The starting design is a nanobody (VHH) modelled against a DUF1413 domain-containing protein from Pseudomonadota.

Target sequence: MDQVLQSRLQKTLSERPPGLFHFPEVYGRGWSGLYIGDRVKLGNDFLRLVRQGRFEGVEDTGDKKRGGRLYRKVRGRRDRDGAG

Starting nanobody: DVQLVESGGGLVQPGGSLRLSCAASGFTFSQYPMGWFRQAPGKEREFIGAINPYNGYRYYADSEQGRFTISRDNSKNTLYLQMNSLRPEDTAVYYCAKFKYFSYSPRRLRENAYWGQGTLVTVSS

Here is the predicted structure of the unmutated complex.
Amino acid sequence: MDQVLQSRLQKTLSERPPGLFHFPEVYGRGWSGLYIGDRVKLGNDFLRLVRQGRFEGVEDTGDKKRGGRLYRKVRGRRDRDGAG
Amino acid sequence: DVQLVESGGGLVQPGGSLRLSCAASGFTFSQYPMGWFRQAPGKEREFIGAINPYNGYRYYADSEQGRFTISRDNSKNTLYLQMNSLRPEDTAVYYCAKFKYFSYSPRRLRENAYWGQGTLVTVSS
Repeated sequence: MDQVLQSRLQKTLSERPPGLFHFPEVYGRGWSGLYIGDRVKLGNDFLRLVRQGRFEGVEDTGDKKRGGRLYRKVRGRRDRDGAG
Repeated sequence: DVQLVESGGGLVQPGGSLRLSCAASGFTFSQYPMGWFRQAPGKEREFIGAINPYNGYRYYADSEQGRFTISRDNSKNTLYLQMNSLRPEDTAVYYCAKFKYFSYSPRRLRENAYWGQGTLVTVSS
């Protein structure tokens, strides 16, 4: 997943209210036009990046449904020791 | 092999300070969330805090009162815990942890932790 897409996803996620979501909802326009192999690759990349903490306030719930993996946007927390 | 080796524990008087270190090897240190737990005798391991590998965000337990600071030095593959204003109730074995993935749930962090061997901190007159 390239840095342009990562930055776009971070912006979209930062603007989202707390709650549950699937990756296609955040990817947005153009999702249905992707080949199935590209959707699978992007979904796997997103999962890996979420698990490593790339997207602030976003976590993998561990739940897998027929609509795909379920993620959570948590309420933002300020870093107590300032920006790192 | 993943290895986490804690050091810097010992005996300290109430009100004192101590800096714990965790030397890490066997994985790409900069890519994984890491943190600290502690375990007092007869109690479960208690979450202290974790640090996000991408942006350095520090997630501390809700009970934490600003006395402890987590940091990491990727050039030395080392995680730190600075502990200030120590109290007798801080007496515990302190564990470094590598997490499989970052989470805002201490329970999920505990469930996905690879543990170090621990270092004993005793706060007593």

Every structure and outcome here comes from computation, and none has been measured in an assay. Residues are numbered sequentially along each chain, not by an antibody scheme.

The nanobody meets the target with two loops and a stretch of framework. In CDR2, N52 and Y54 lie against target G53 and its surroundings, just past the end of a helix, while Y57, R58 and Y59 reach the target's charged C-terminal tail. Framework residues also hold that tail, with D62 and E64 forming salt bridges to target R77 and R80, respectively. In CDR3, Y101 and F102 meet target R51 on the helix, and S103 and Y104 engage target E59 on a strand. Each mutant is made from the running best and compared with it, beginning with this design.

The first mutant combines Y101->E and F102->Y in CDR3, and is predicted to be deleterious. Beforehand, Y101 rests against target R51, and F102 makes a backbone-to-backbone hydrogen bond with the same arginine. The mutant has no reliable pose, so its contacts cannot be read. Glutamate could in principle pair with arginine, but it gives up the broad face of a ring. Either mutation could be responsible.

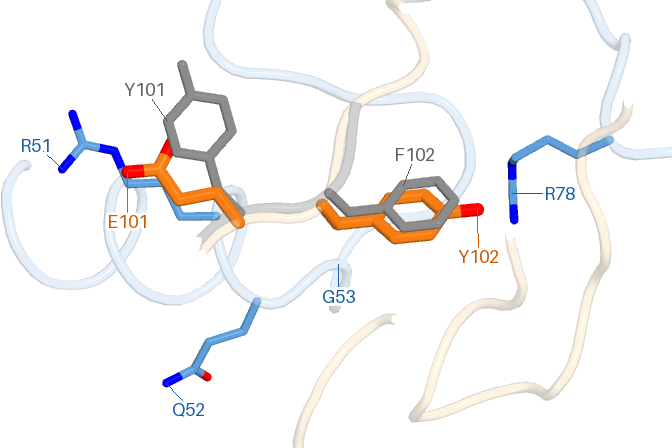
F102->Y and Y101->E near target R51, Q52 and G53, with old side chains in gray, new ones in orange and target residues in blue. In every panel, a dashed line is a polar contact in that particular model; only those that persist from model to model count as bonds in the text.

Pairing Y101->W with Y104->V is predicted to be deleterious. The original Y104 lies across target G57, E59 and V74, and hydrogen bonds to the backbone of target G57. Valine has neither the reach nor the hydroxyl to do the same, while tryptophan adds bulk beside target R51. Both are plausible costs, though the mutant cannot be placed with enough confidence to check.

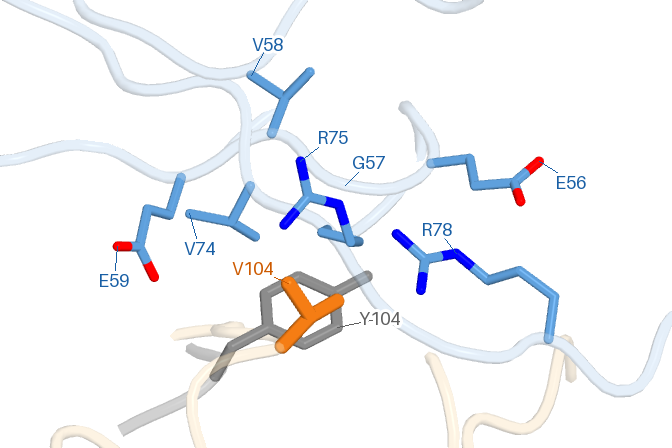
Y104->V beside target G57, V58, E59 and V74.

With R58->H in CDR2 and F102->P in CDR3, the predicted effect is deleterious. R58 forms a salt bridge with target D79, which a mostly uncharged histidine would struggle to keep. Proline restricts the backbone and lacks an amide hydrogen, a possible problem where the main chain bonds to target R51. No dependable pose emerges, and the two effects cannot be separated.

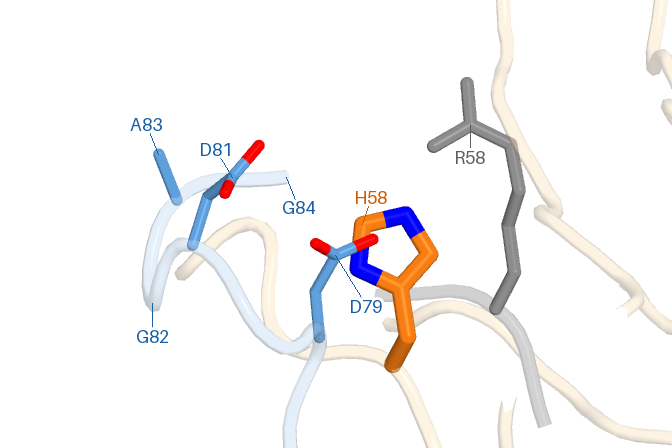
R58->H near target D79, D81 and G82.

The single CDR3 mutation R108->E is predicted to be strongly deleterious. R108 hydrogen bonds to the backbone of target T61 and sits close to the like charge of target R72, so reversing its charge might look attractive. Yet the mutant has no well-defined placement. Target E59 and D60 are also nearby, and glutamate may trade one repulsion for another while losing the hydrogen bond. A charge has to suit its whole neighbourhood.

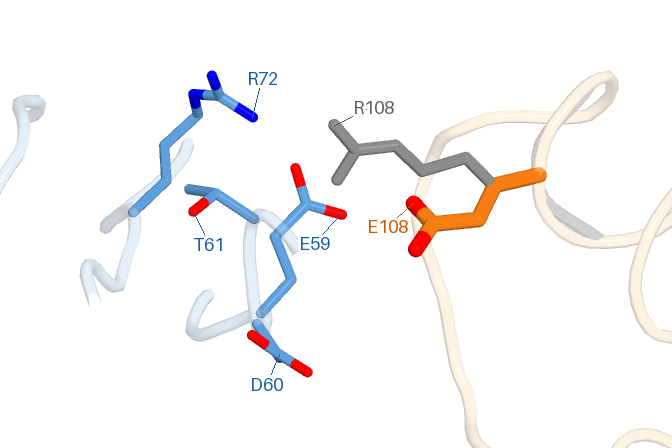
R108->E laid onto the earlier design's pose, with target E59, D60, T61 and R72.

Making R58->L and Y59->R together in CDR2 is predicted to be beneficial. Position 58 gives up its salt bridge and backbone hydrogen bond to target D79. Leucine instead rests on target G82, and its backbone bonds to that of target R80. At position 59, tyrosine's packing against target R77 gives way to glancing contact with target R78 and D79. The pair may allow a better arrangement of the tail, although neither mutation can be credited alone. Both are carried forward.

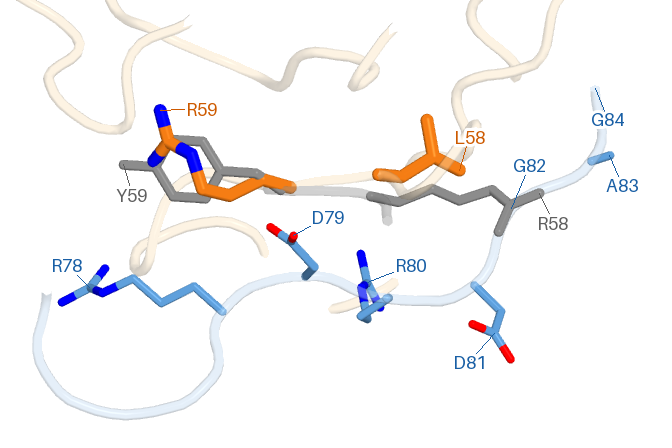
R58->L and Y59->R alongside the target tail from R78 to G84.

In CDR3, F102->M is predicted to be beneficial. Methionine keeps both things phenylalanine does in the running best: the backbone hydrogen bond with target R51 and the packing against target G53. The contacts therefore do not explain the gain, though a slimmer, flexible side chain may fit the end of the helix more easily. M102 joins the running best.

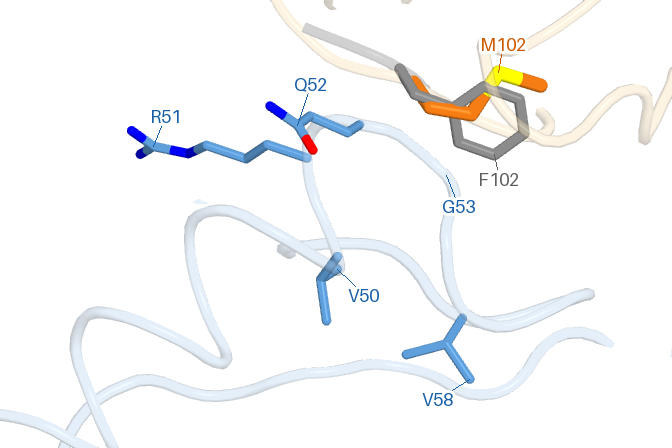
F102->M among target V50, R51, Q52, G53 and V58.

For Y101->D, one residue earlier in the loop, the prediction is strongly deleterious. The tyrosine both lies against target R51 and hydrogen bonds to it, whereas the aspartate mutant yields no trustworthy pose. An opposite charge is not automatically a good partner for arginine. The likely reading is that this site rewards tyrosine's reach and flat surface, which a short carboxylate lacks.

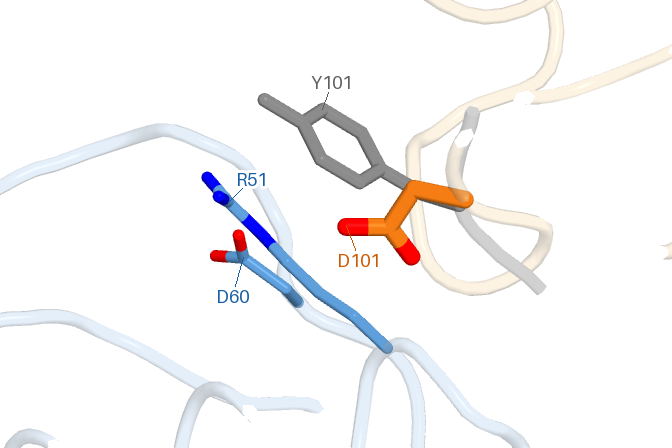
Y101->D with target R51 and D60.

The CDR2 mutant carrying Y54->D and G56->Y is predicted to be strongly deleterious. Y54 spreads over target Q52, G53 and R54 and hydrogen bonds to the glutamine. Aspartate replaces all of this with a salt bridge to target R54. Position 56 has no consistent target contact before or after. Lost packing may outweigh the new charge pair, but replacing a flexible glycine could also strain the loop.

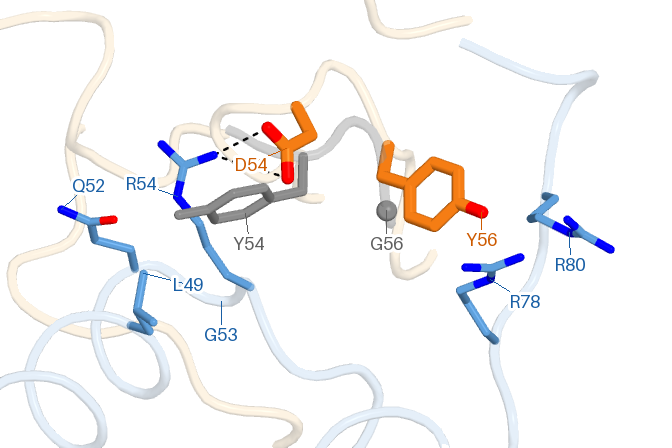
Y54->D and G56->Y with target Q52, G53, R54, R78 and R80.

Combining R59->K in CDR2 with Y104->H in CDR3 is predicted to be strongly deleterious. R59 only grazes target D79 at this stage, while Y104 remains seated on target G57, E59 and V74. That makes the smaller, more polar histidine the likelier cause. However, the mutant's pose is uncertain, and the lysine is not tested separately.

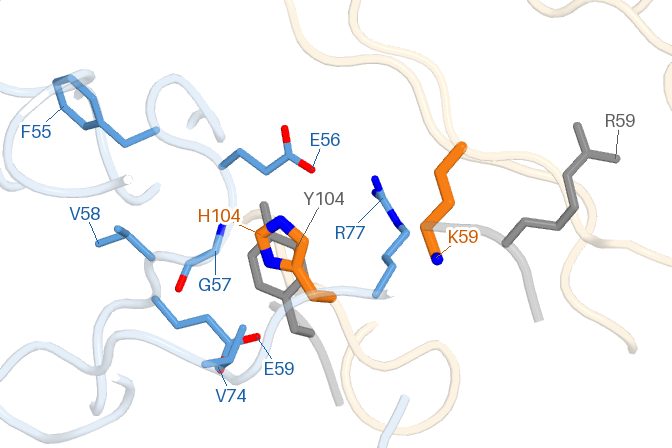
Y104->H and R59->K near target E56, G57, E59, V74 and R77.

Y57->N together with L58->R, both in CDR2, is predicted to be beneficial. In the running best, Y57 just brushes target R78, and L58 no longer shows a steady target contact. Asparagine at 57 settles against target E56, while the restored arginine at 58 finds no regular partner. The new contact may help, but it is thin evidence for a mechanism. Both mutations enter the running best.

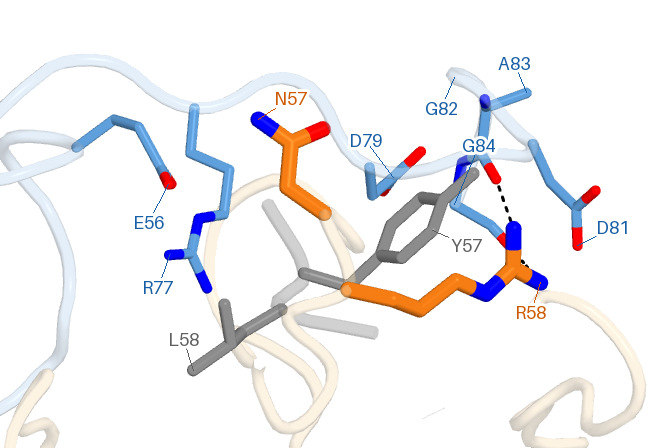
Y57->N and L58->R with target E56, R77, D79 and D81.

On its own, the CDR3 mutation F99->L is predicted to be strongly deleterious. F99 has no persistent contact with the target, yet the leucine mutant cannot be positioned reliably. Direct contacts offer no explanation. One possibility is that the ring supports the shape of CDR3 and so positions the residues that do touch the target.

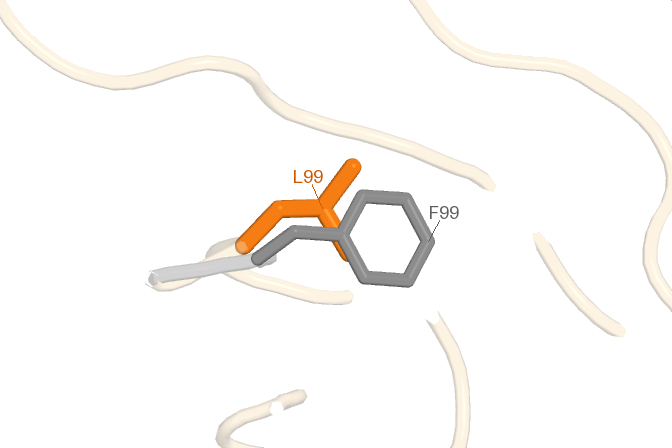
F99->L, with no target residue close enough to be drawn.

A mutant with Y101->I and S105->F in CDR3 is predicted to be deleterious. Isoleucine still lies against target R51 but loses tyrosine's hydrogen bond. Phenylalanine rests on target E59 and R72, where serine hardly reached the glutamate. The pose also shifts: binder Y54 moves its hydrogen bond from target R54 to target Q52, and binder N57 leaves target E56. The extra packing at 105 apparently fails to offset the other changes.

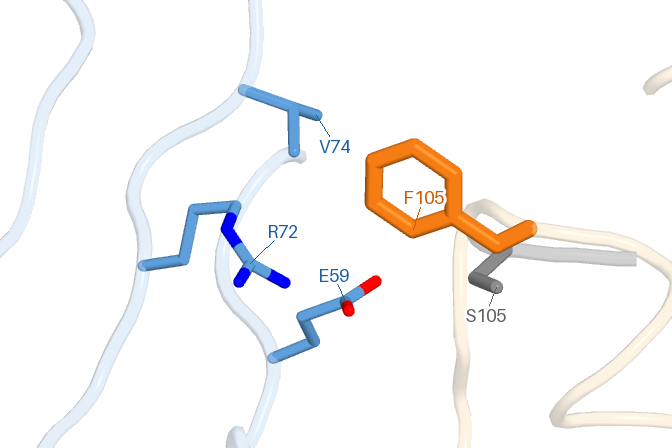
S105->F beside target E59, R72 and V74.

Introducing N57->F in CDR2 and M102->W in CDR3 is predicted to be strongly deleterious. Tryptophan retains methionine's contacts, while position 57 moves from target E56 to target D79 and R80. In the shifted pose, binder Y60 gains contact with target G82, but binder N52 and N55 lose their hydrogen bonds to target E56, and binder Y54 comes off target G53. One or both large rings may be displacing CDR2 from this patch.

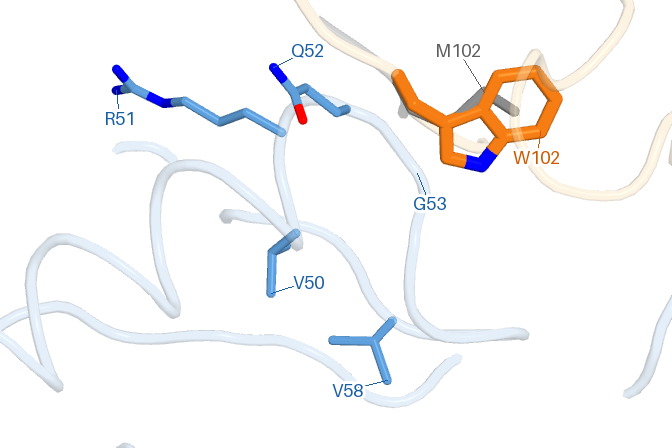
M102->W among target V50, R51, Q52, G53 and V58.

The CDR2 pair N57->Y and R58->I is predicted to be beneficial. Tyrosine keeps the contact with target E56 and extends to target R77, G82 and A83. Isoleucine makes a backbone-to-backbone hydrogen bond with target G82, where arginine had no steady partner. Next door, binder R59 gains a salt bridge to target E56, a hydrogen bond to the backbone of target R75 and packing against target R77.

Both mutations are kept. The new running best differs from the earlier one with Y57 and L58 only by isoleucine in place of leucine. Because isoleucine branches close to the backbone and favors an extended chain, it may help by presenting its neighbours to the target.

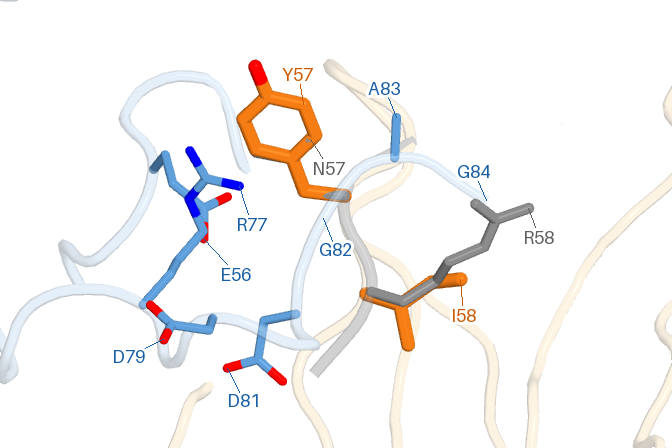
N57->Y and R58->I with target E56, R77, G82 and A83.

Applied to this new background, Y101->D is predicted to be strongly deleterious. Tyrosine still packs against and hydrogen bonds to target R51, and aspartate again leaves the complex without a credible pose. The changes in CDR2 do not appear to make this CDR3 contact dispensable.

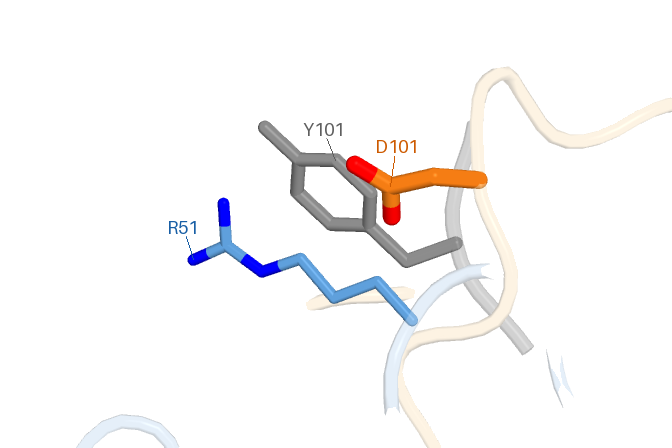
Y101->D next to target R51.

For Y54->E in CDR2 with S103->T in CDR3, the predicted effect is strongly deleterious. Y54 covers target G53 and R54 and hydrogen bonds to the arginine, while S103 hydrogen bonds to target E59. Glutamate removes the ring, and threonine keeps a hydroxyl but adds a methyl group that could crowd the site. The mutant's placement is too uncertain to show what either does.

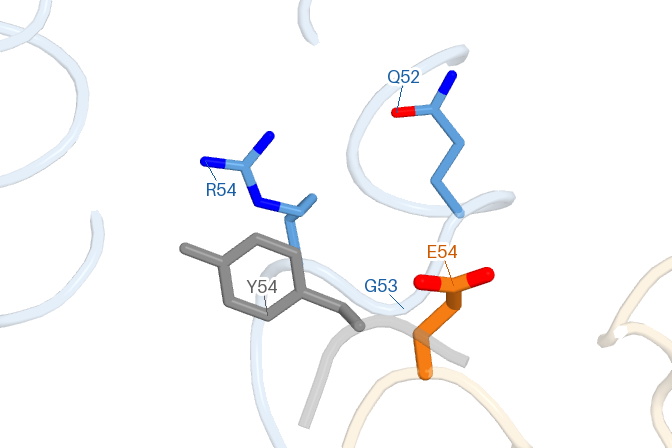
Y54->E near target Q52, G53 and R54.

The mutation Y54->Q alone is predicted to be strongly deleterious. Glutamine touches target Q52, G53 and R54 but lacks the hydrogen bond to the arginine. Further along, binder Y57 loses its packing against target R77, G82 and A83, and binder R59 sits near the like charge of target R77. New contacts from binder I58 to target G82 and from binder D62 to target R77 do not compensate. This suggests that the tyrosine at 54 helps organize CDR2 beyond its own contacts.

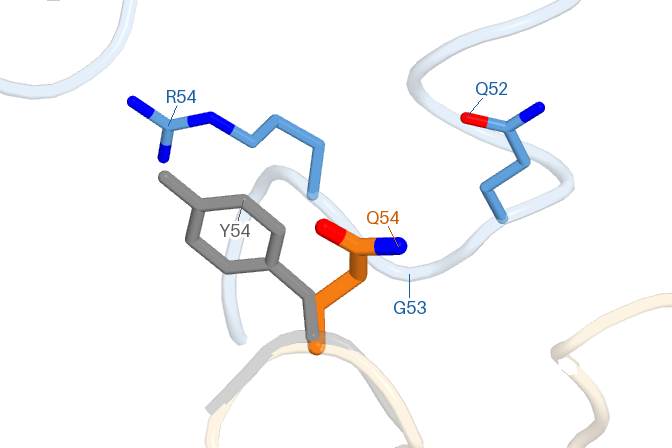
Y54->Q beside target Q52, G53 and R54.

Together, Y54->N and S103->I are predicted to be strongly deleterious. Asparagine offers much less surface than tyrosine to target G53 and R54, and isoleucine has no hydroxyl to bond with target E59. No convincing pose results. Losing the tyrosine may be enough, given the glutamine mutant, so the contribution of position 103 remains unresolved.

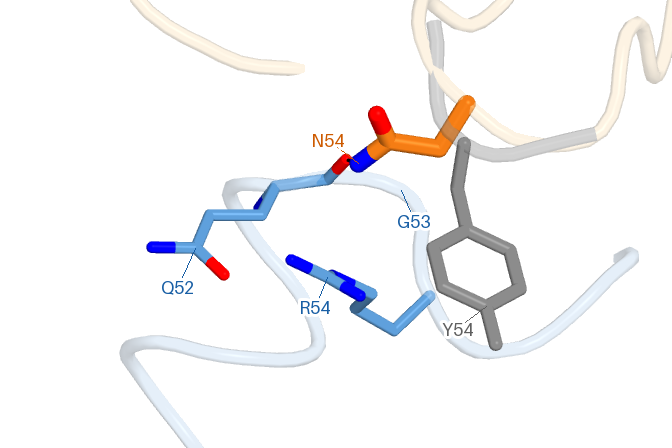
Y54->N with target Q52, G53 and R54.

The best design overall carries R58->I, Y59->R and F102->M relative to the start, with position 57 back at its original tyrosine. Taken together, these mutations are predicted to be strongly beneficial, and the interface is modelled with confidence.

Final nanobody: DVQLVESGGGLVQPGGSLRLSCAASGFTFSQYPMGWFRQAPGKEREFIGAINPYNGYIRYADSEQGRFTISRDNSKNTLYLQMNSLRPEDTAVYYCAKFKYMSYSPRRLRENAYWGQGTLVTVSS

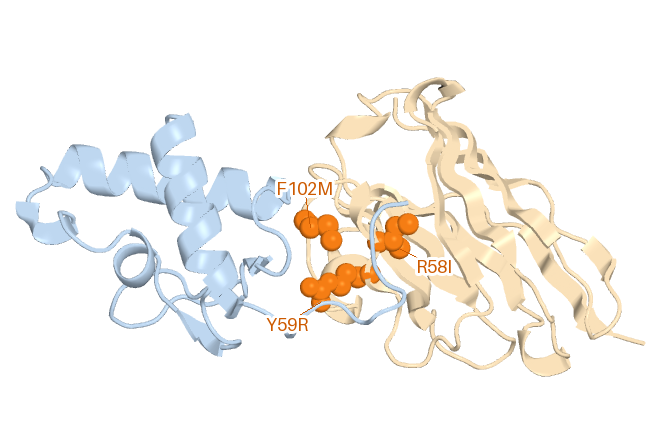
The whole final complex, with the target in pale blue, the binder in pale orange and the side chains that differ from the start as orange spheres.

The predictions favor a binder that holds the target's helix end, the following loop and strand, and the tail at once. Tyrosines at binder positions 54 and 101 have the clearest support from single mutations, and each combines packing with a hydrogen bond to a target arginine, R54 and R51 respectively. Methionine is preferred to phenylalanine at 102, beside target G53. Binder S103 and Y104 supply a small hydroxyl and a broad ring around target E59, although they are changed only in double mutants. Arginine at 108 suits the strand's end, where it pairs with target D60 in the final model.

In CDR2, the favored combination is tyrosine at 57 against the tail, isoleucine at 58 with its backbone bonded to target G82, and arginine at 59, which joins binder N52 and N55 around target E56. Framework Y60, D62 and E64 add packing and salt bridges along the tail, though no mutant tests them.

The predictions argue against trading the interface tyrosines for smaller or acidic side chains merely because a target arginine is near, and against reversing the charge at 108. They also disfavor the bulky pairing of F57 with W102, and replacing F99 with leucine, even though that residue has no steady contact with the target.